# Fitting a minibinder to 5-hydroxyisourate hydrolase

The site on this 5-hydroxyisourate hydrolase from Galeoidea posed a problem of mixed chemistry. Leucines and aromatic rings lay among histidines, small polar side chains and exposed backbone. A binder had to cover the greasy parts without leaving polar groups cut off from water and unpaired.

Target sequence: MSAQRLLHIQDHLKIKKNNFPDHKMSQSPLTTHILNTAQGIPAAHVTVSVVRLEDKAWREIARGVTNSDGRCPGLLTSETFVPGIYKMKFAVDEYWQSLNLASFYPYIEVVFNISDASQKYHIALLLSPFSYSTYRGS

Starting binder, 66 residues: NSEEERMRRIEAEARRIVRDTARSLGRRGIPVSEDAKERALRLTVDFFVDHNIDPAHRQTGREIPQ

Structure prediction before any mutation:
């Protein structure tokens, strides 16, 4: 890594989250962010849906489309966020088709269990045409 | 110190993701420019920092992380 890249990383340690305010995003208990790692851009215009397991069936509780930053602000509120098994679905085939790129996954689903709904959970998705990585952030 | 160690882990994971993406697309005959790799690296590091992601918290298959 070059000295310029190391200094860039260290500068980001100085940038606190409270210096980039969007109160609606900081108050949401479940959030997502998608990065297109093949082109080095946020993944804008990806359809995202959230379902929760209720009585042995999946119930859709939220739906949105990522904005130009690759985020879905206001996807869920604390009033609808309870402990349970959740699934977040990303319609990634539509995204890659809009870019005229071949891709492998028709969609991606991330399944997770929420035991403490008073905490904030961030489902981070790093997306490429033939692979993805997901991380839990906050 | 421990903050420098965390940033090293973040950079290493970001470099791995960018490298693996380029390798995967290369196997399909889809080249990834050096500019795209540079953008992806910078944005992936920012992405991990902004979302409080630390690759060291990844489990090796014995536990389910929260």
């Amino acid at each position: 890594m070059s000295a310029q890249r190391l200094l860039h990383i260290q500068d980001h340690l100085k940038i606190k989250k409270n210096n980039f305010p969007d109160h609606k995003m900081s108050q949401s208990p479940l959030t997502t962010h998608i990065l297109n790692t093949a082109q080095g851009i946020p993944a804008a215009h990806v359809t995202v849906s959230v379902v929760r397991l209720e009585d042995k069936a999946w119930r859709e509780i939220a739906r949105g489309v990522t904005n130009s930053d690759g985020r879905c602000p206001g996807l869920l509120t604390s009033e609808t966020f309870v402990p349970g098994i959740y699934k977040m679905k990303f319609a990634v085939d539509e995204y890659w088709q809009s870019l005229n790129l071949a891709s492998f996954y028709p969609y991606i689903e991330v399944v997770f269990n929420i035991s403490d709904a008073s905490q904030k959970y961030h489902i981070a998705l790093l997306l490429s045409p033939f692979s993805y990585s997901t991380y839990r952030g906050s | 110190n421990s903050e420098e160690e965390r940033m090293r882990r973040i950079e290493a994971e970001a470099r791995r993701i960018v490298r693996d993406t380029a390798r995967s697309l290369g196997r399909r005959g889809i080249p990834v420019s050096e500019d795209a790799k540079e953008r992806a690296l910078r944005l992936t590091v920012d992405f991990f920092v902004d979302h409080n992601i630390d690759p060291a918290h990844r489990q090796t298959g014995r536990e389910i992380p929260q």

All structures and outcomes here came from a predictive model, and real binding may differ. Each design carried one or two substitutions in the binder and was compared with the reference, the best design up to that point.

## 1. L25R

L25, in the binder's first helix, packed against target A38, P129 and F130. Computed against the reference, L25R was strongly negative for binding. Arginine kept A38 and hydrogen-bonded to its backbone, but lost P129 and F130. One polar bond was probably poor compensation for uncovering two nonpolar rings.

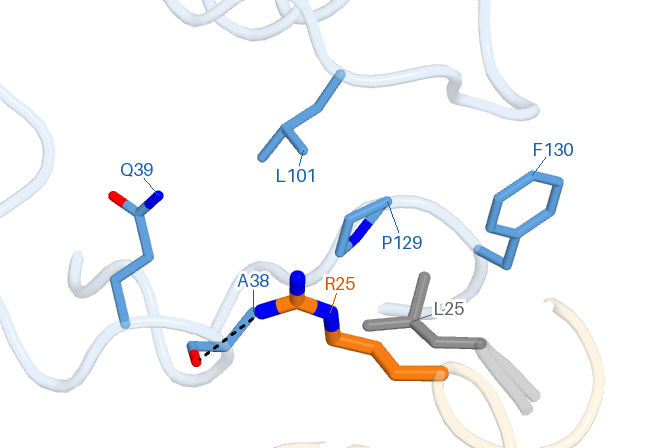
L25R near target A38, P129 and F130, with the old side chain in gray, the new one in orange and target residues in blue. In every panel, a dashed line is a polar contact in that particular model; the description keeps to bonds found in a majority of the models.

## 2. F48W

F48, in the second helix, rested on target L126 and Y135. F48W left the binder's predicted affinity on par with the reference and was not kept. Tryptophan touched the same two residues, while the binder shifted and its I53 reached target G137. Either aromatic side chain apparently served here.

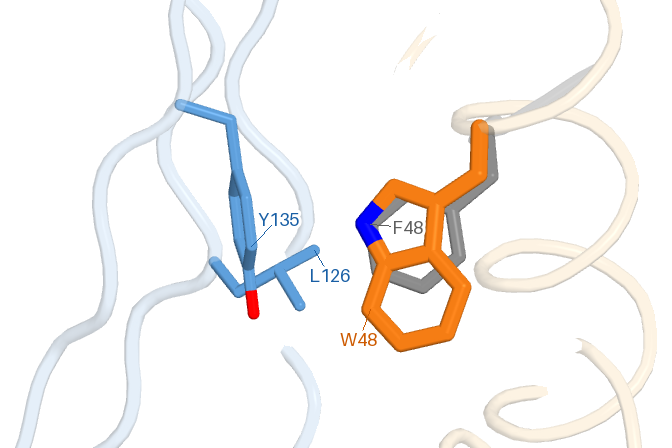
F48W with target L126 and Y135.

## 3. S24W

S24, in the first helix, only grazed target F130. The predicted verdict on S24W was a severely impaired binder. Tryptophan did pack on F130, but the binder moved, and its A36, R39 and A40 lost packing on target Q39, G40 and T37. The large ring seemed to gain one contact by displacing the second helix.

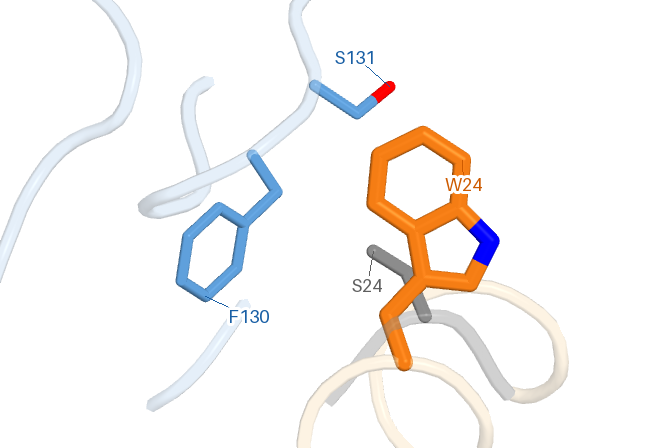
S24W beside target F130 and S131.

## 4. L43V and V49L

In the second helix, L43 packed on target I41, while V49 had no lasting contact. Together, L43V and V49L were computed to be negative for binding. V43 touched target L35 and G40 instead of I41, L49 still found no steady partner, and binder L25, A36 and A40 lost contacts along the target's T37–Q39 loop. Valine's shorter reach may have mattered, though neither substitution was tested alone.

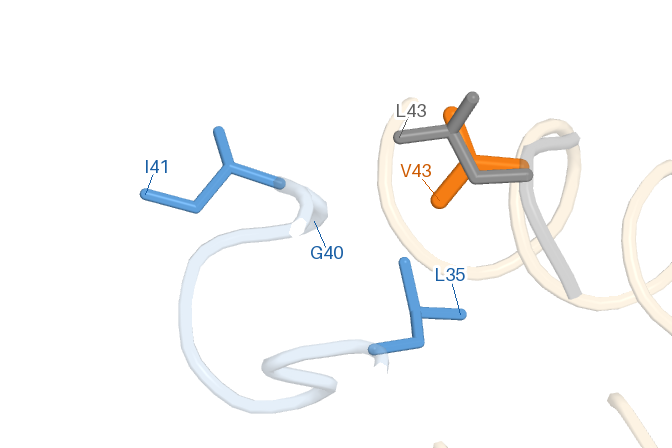
L43V among target L35, G40 and I41.

## 5. L25K and R39K

Binder L25 covered target A38, P129 and F130, while R39, in the second helix, hydrogen-bonded to the backbone of target Q39 and lay against G40. L25K with R39K was expected to make the binder far inferior to the reference. The model could not place it reliably on the target. A charge at position 25 again looked unsuitable, but losing arginine's hydrogen-bonding group at 39 could also have contributed.

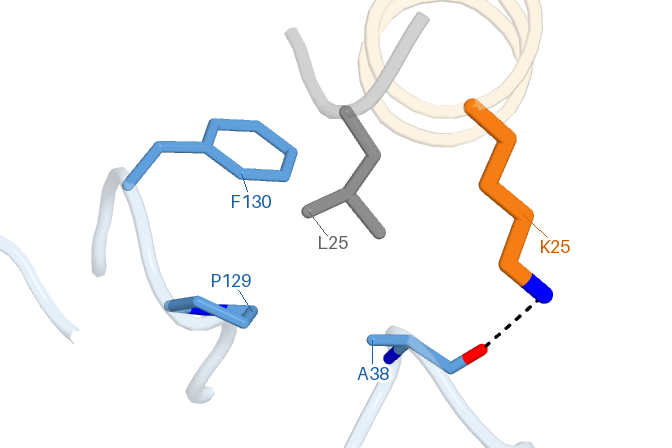
L25K with target A38, P129 and F130.

## 6. L25P

L25P replaced the same leucine, which bridged target A38, P129 and F130. The modelled verdict was an impaired binder. Proline only brushed F130, and the binder settled differently, with its I30 on target L101. Proline is short and tends to disrupt helices, so all three replacements suggested that this position needed leucine's nonpolar reach.

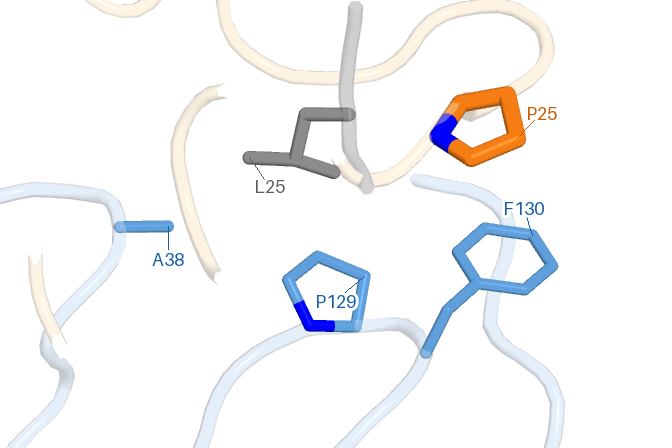
L25P near target A38, P129 and F130.

## 7. A40Q

A40, in the second helix, sat against target T37. Relative to the reference, A40Q was computed to be strongly negative for binding. Glutamine hydrogen-bonded to the backbone of target A38, but the binder shifted, losing its packing on target F130, Q39 and G40. There was probably too little room for a longer side chain.

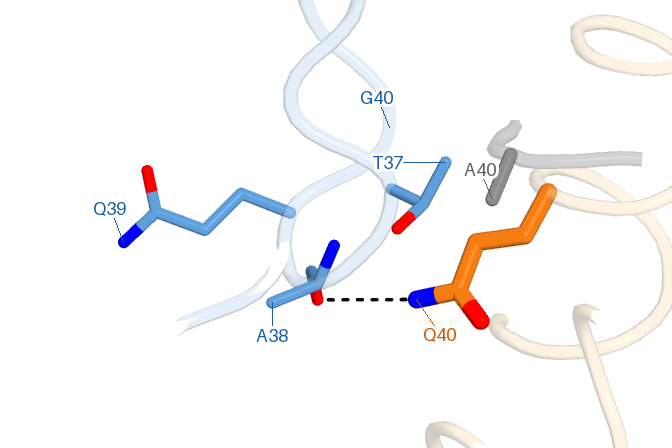
A40Q beside the target's T37–G40 loop.

## 8. H51E

H51, at the end of the second helix, packed on and hydrogen-bonded to target H33 and H122, and its backbone paired with that of target S138. H51E made the binder superior in predicted binding and became the new reference. In an adjusted pose, glutamate formed a salt bridge with target R71 while retaining the H122 packing and the S138 bond. Pairing opposite charges plausibly outweighed the lost histidine hydrogen bonds.

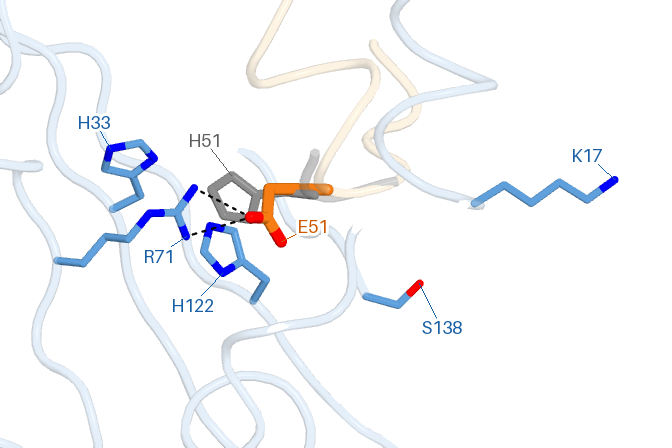
H51E with target K17, H33, R71, H122 and S138.

## 9. E51V

Binder E51 now paired with target R71 and touched H122 and S138. The predicted verdict on E51V was a weaker binder. Valine preserved the H122 and S138 contacts but could not form the salt bridge, and binder M7 also left target I9. Glutamate's advantage over both histidine and valine pointed to its negative charge.

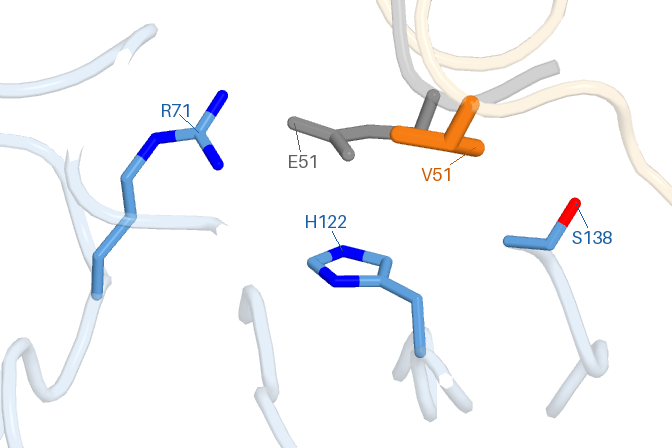
E51V with target R71, H122 and S138.

## 10. T44W

T44, in the second helix, lay just within reach of target L35, T37 and L126. T44W was computed to be severely detrimental to binding. No dependable arrangement of the complex emerged. Threonine's light contacts probably did not signal a cavity large enough for tryptophan.

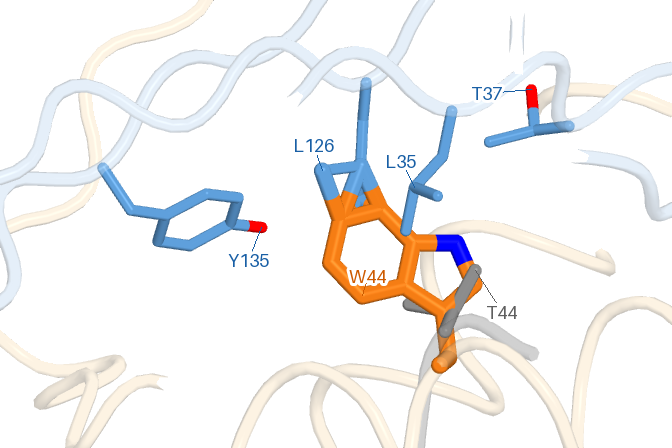
T44W among target L35, T37, L126 and Y135.

## 11. R28K and P55L

R28, in the first helix, packed on target F130, and P55, in the loop after the second helix, skimmed target Y135. R28K with P55L was predicted to bind better than the reference, and both substitutions were carried forward.

K28 stayed on F130, and L55 packed on Y135. Binder D54 gained a backbone hydrogen bond with target R136, while binder R16 and T60 engaged target S133. Binder M7 and F48 lost packing on target I9 and L126, respectively. Removing proline may have let the loop lie closer, but the contributions could not be separated.

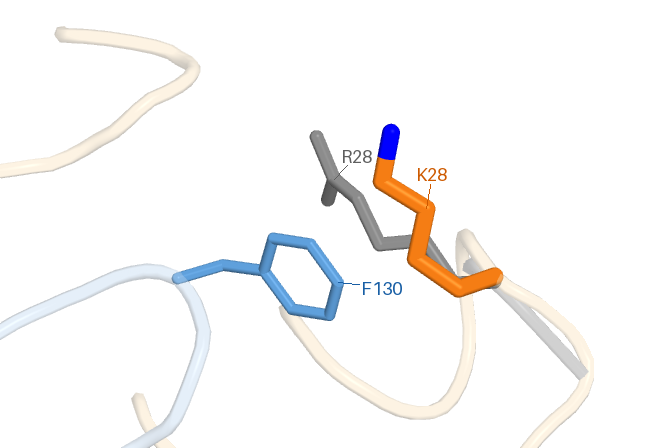
R28K beside target F130.

## 12. T44I and G61V

Binder T44 lightly touched target L35, T37 and L126. G61, in the binder's short strand, hydrogen-bonded through its backbone to target Y105 and Y132. The modelled verdict on T44I with G61V was an impaired binder.

I44 packed on T37 and L126, and V61 on both tyrosines, keeping only the bond to Y132. Among other rearrangements, binder R16, T21 and Q59 lost contacts with target S133, S128 and T134. Added bulk may have disturbed the surrounding fit, though this pair did not reveal which substitution was responsible.

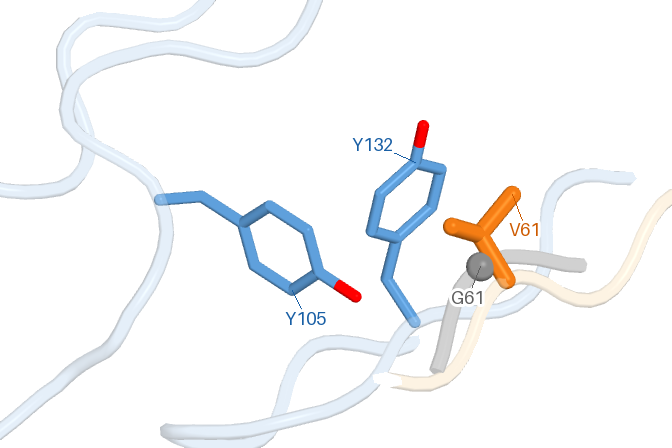
G61V with target Y105 and Y132, the old binder laid onto the new pose.

## 13. A40F and G61M

Binder A40 rested on target T37, and G61 made backbone bonds to target Y105 and Y132. Combined, A40F and G61M were computed to be strongly negative for binding. F40 touched T37 and G40, while M61 kept both bonds and packed on Y132. However, binder I17 and T21 lost contacts with T37, and binder R16 lost its bond to target S133. Crowding at position 40 would agree with A40Q, although methionine's role remained unresolved.

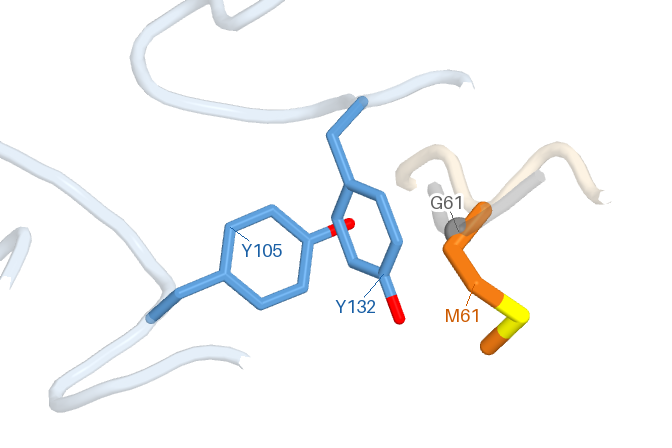
G61M with target Y105 and Y132.

## 14. N52Q and R58Q

Binder N52, just past the second helix, hydrogen-bonded to target S138, and R58, in the strand, packed on target Y135. N52Q with R58Q left the binder far below the reference in expected affinity. Both glutamines kept those contacts. Elsewhere, binder E51 gained hydrogen bonds to target H33 and H122, while losses included the backbone bond between binder D54 and target R136. The contacts did not readily explain so large a decline.

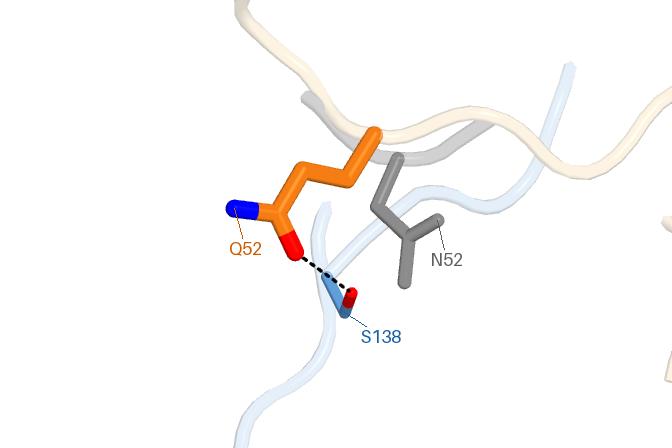
N52Q beside target S138.

## 15. T44I

This design isolated T44I, at the threonine bordering target L35, T37 and L126. The predicted verdict was a severely impaired binder. Isoleucine again packed on T37 and L126, but binder T21 and A40 lost their packing on T37, and binder A36 left target Q39. As with tryptophan, extra bulk probably unsettled the fit. The milder decline in design 12 suggested that G61V had not been the liability there.

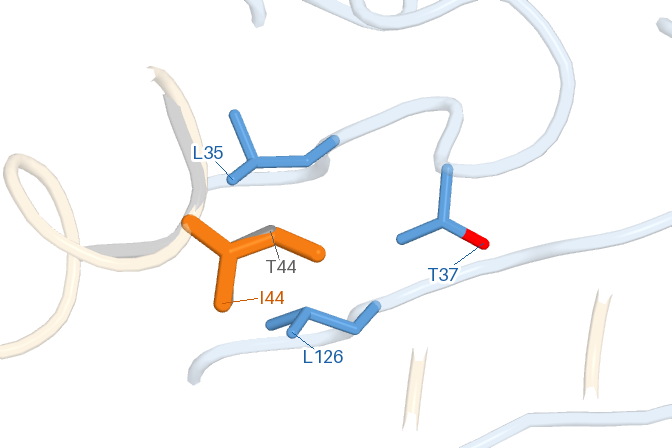
T44I with target L35, T37 and L126, the old binder laid onto the new pose.

## 16. F47T

F47, in the second helix, spread over target H33, L35, H122, A124 and L126. F47T was computed to be positive for binding and became the reference. Threonine gave up that packing for a hydrogen bond to H33, and binder F48 regained target L126. A small hydroxyl-bearing side chain may have suited the histidines better while leaving room for the neighboring phenylalanine.

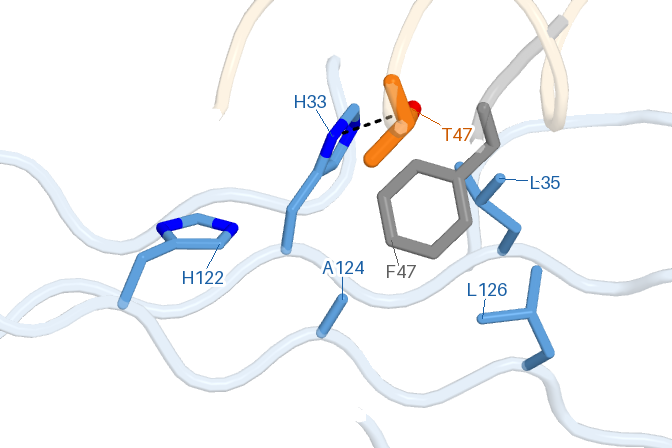
F47T with target H33, L35, H122, A124 and L126.

## 17. R62K

R62, in the binder's strand, hydrogen-bonded through its backbone to target Y105. R62K was predicted to bind about as well as the reference and was not adopted. Lysine kept the bond, as expected for a contact that did not use the side chain.

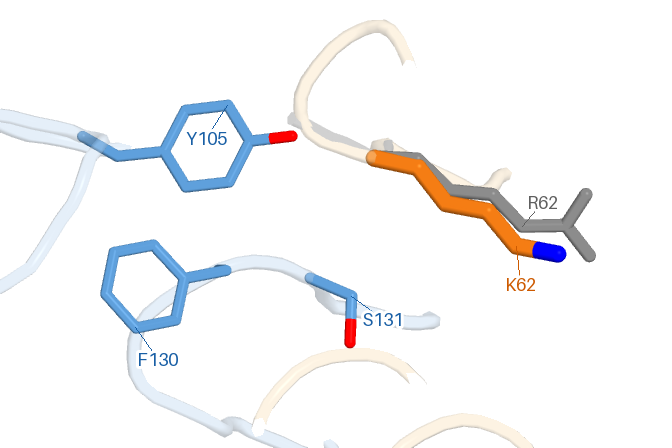
R62K near target Y105, F130 and S131.

## The resulting binder

Design 16 was the best overall, carrying R28K, F47T, H51E and P55L. Its interface was modelled with confidence, and its predicted binding was far better than that of the starting binder.

Final sequence: NSEEERMRRIEAEARRIVRDTARSLGRKGIPVSEDAKERALRLTVDTFVDENIDLAHRQTGREIPQ

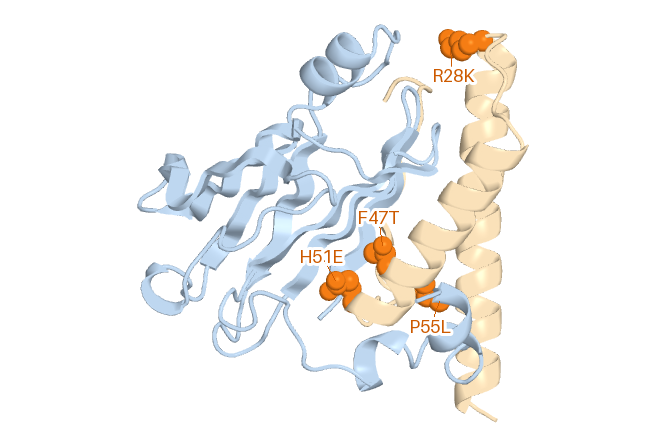
The final complex, with the target in pale blue, the binder in pale orange and side chains that differ from the start as orange spheres.

## What this target wanted

The predictions favored nonpolar side chains on the target's greasy patches: leucine at binder position 25 for A38, P129 and F130, and an aromatic ring at 48 for L126 and Y135. Binder I17, L43 and I53 extended that packing. On the polar side, they favored threonine at 47 for target H33 and glutamate at 51 for target R71.

Backbone hydrogen bonds from binder D54, Q59, G61 and E63 secured the target's edge from R136 to F130. K28 and L55 were favored as a pair, although L55 made no steady contact in the final model.

The predictions argued against charge or proline at binder position 25, tryptophan at 24, the N52Q and R58Q pair, and side chains larger than alanine at 40 or threonine at 44. Near the target's T37–G40 loop, a new contact repeatedly came at the expense of several existing ones, and small side chains fared best.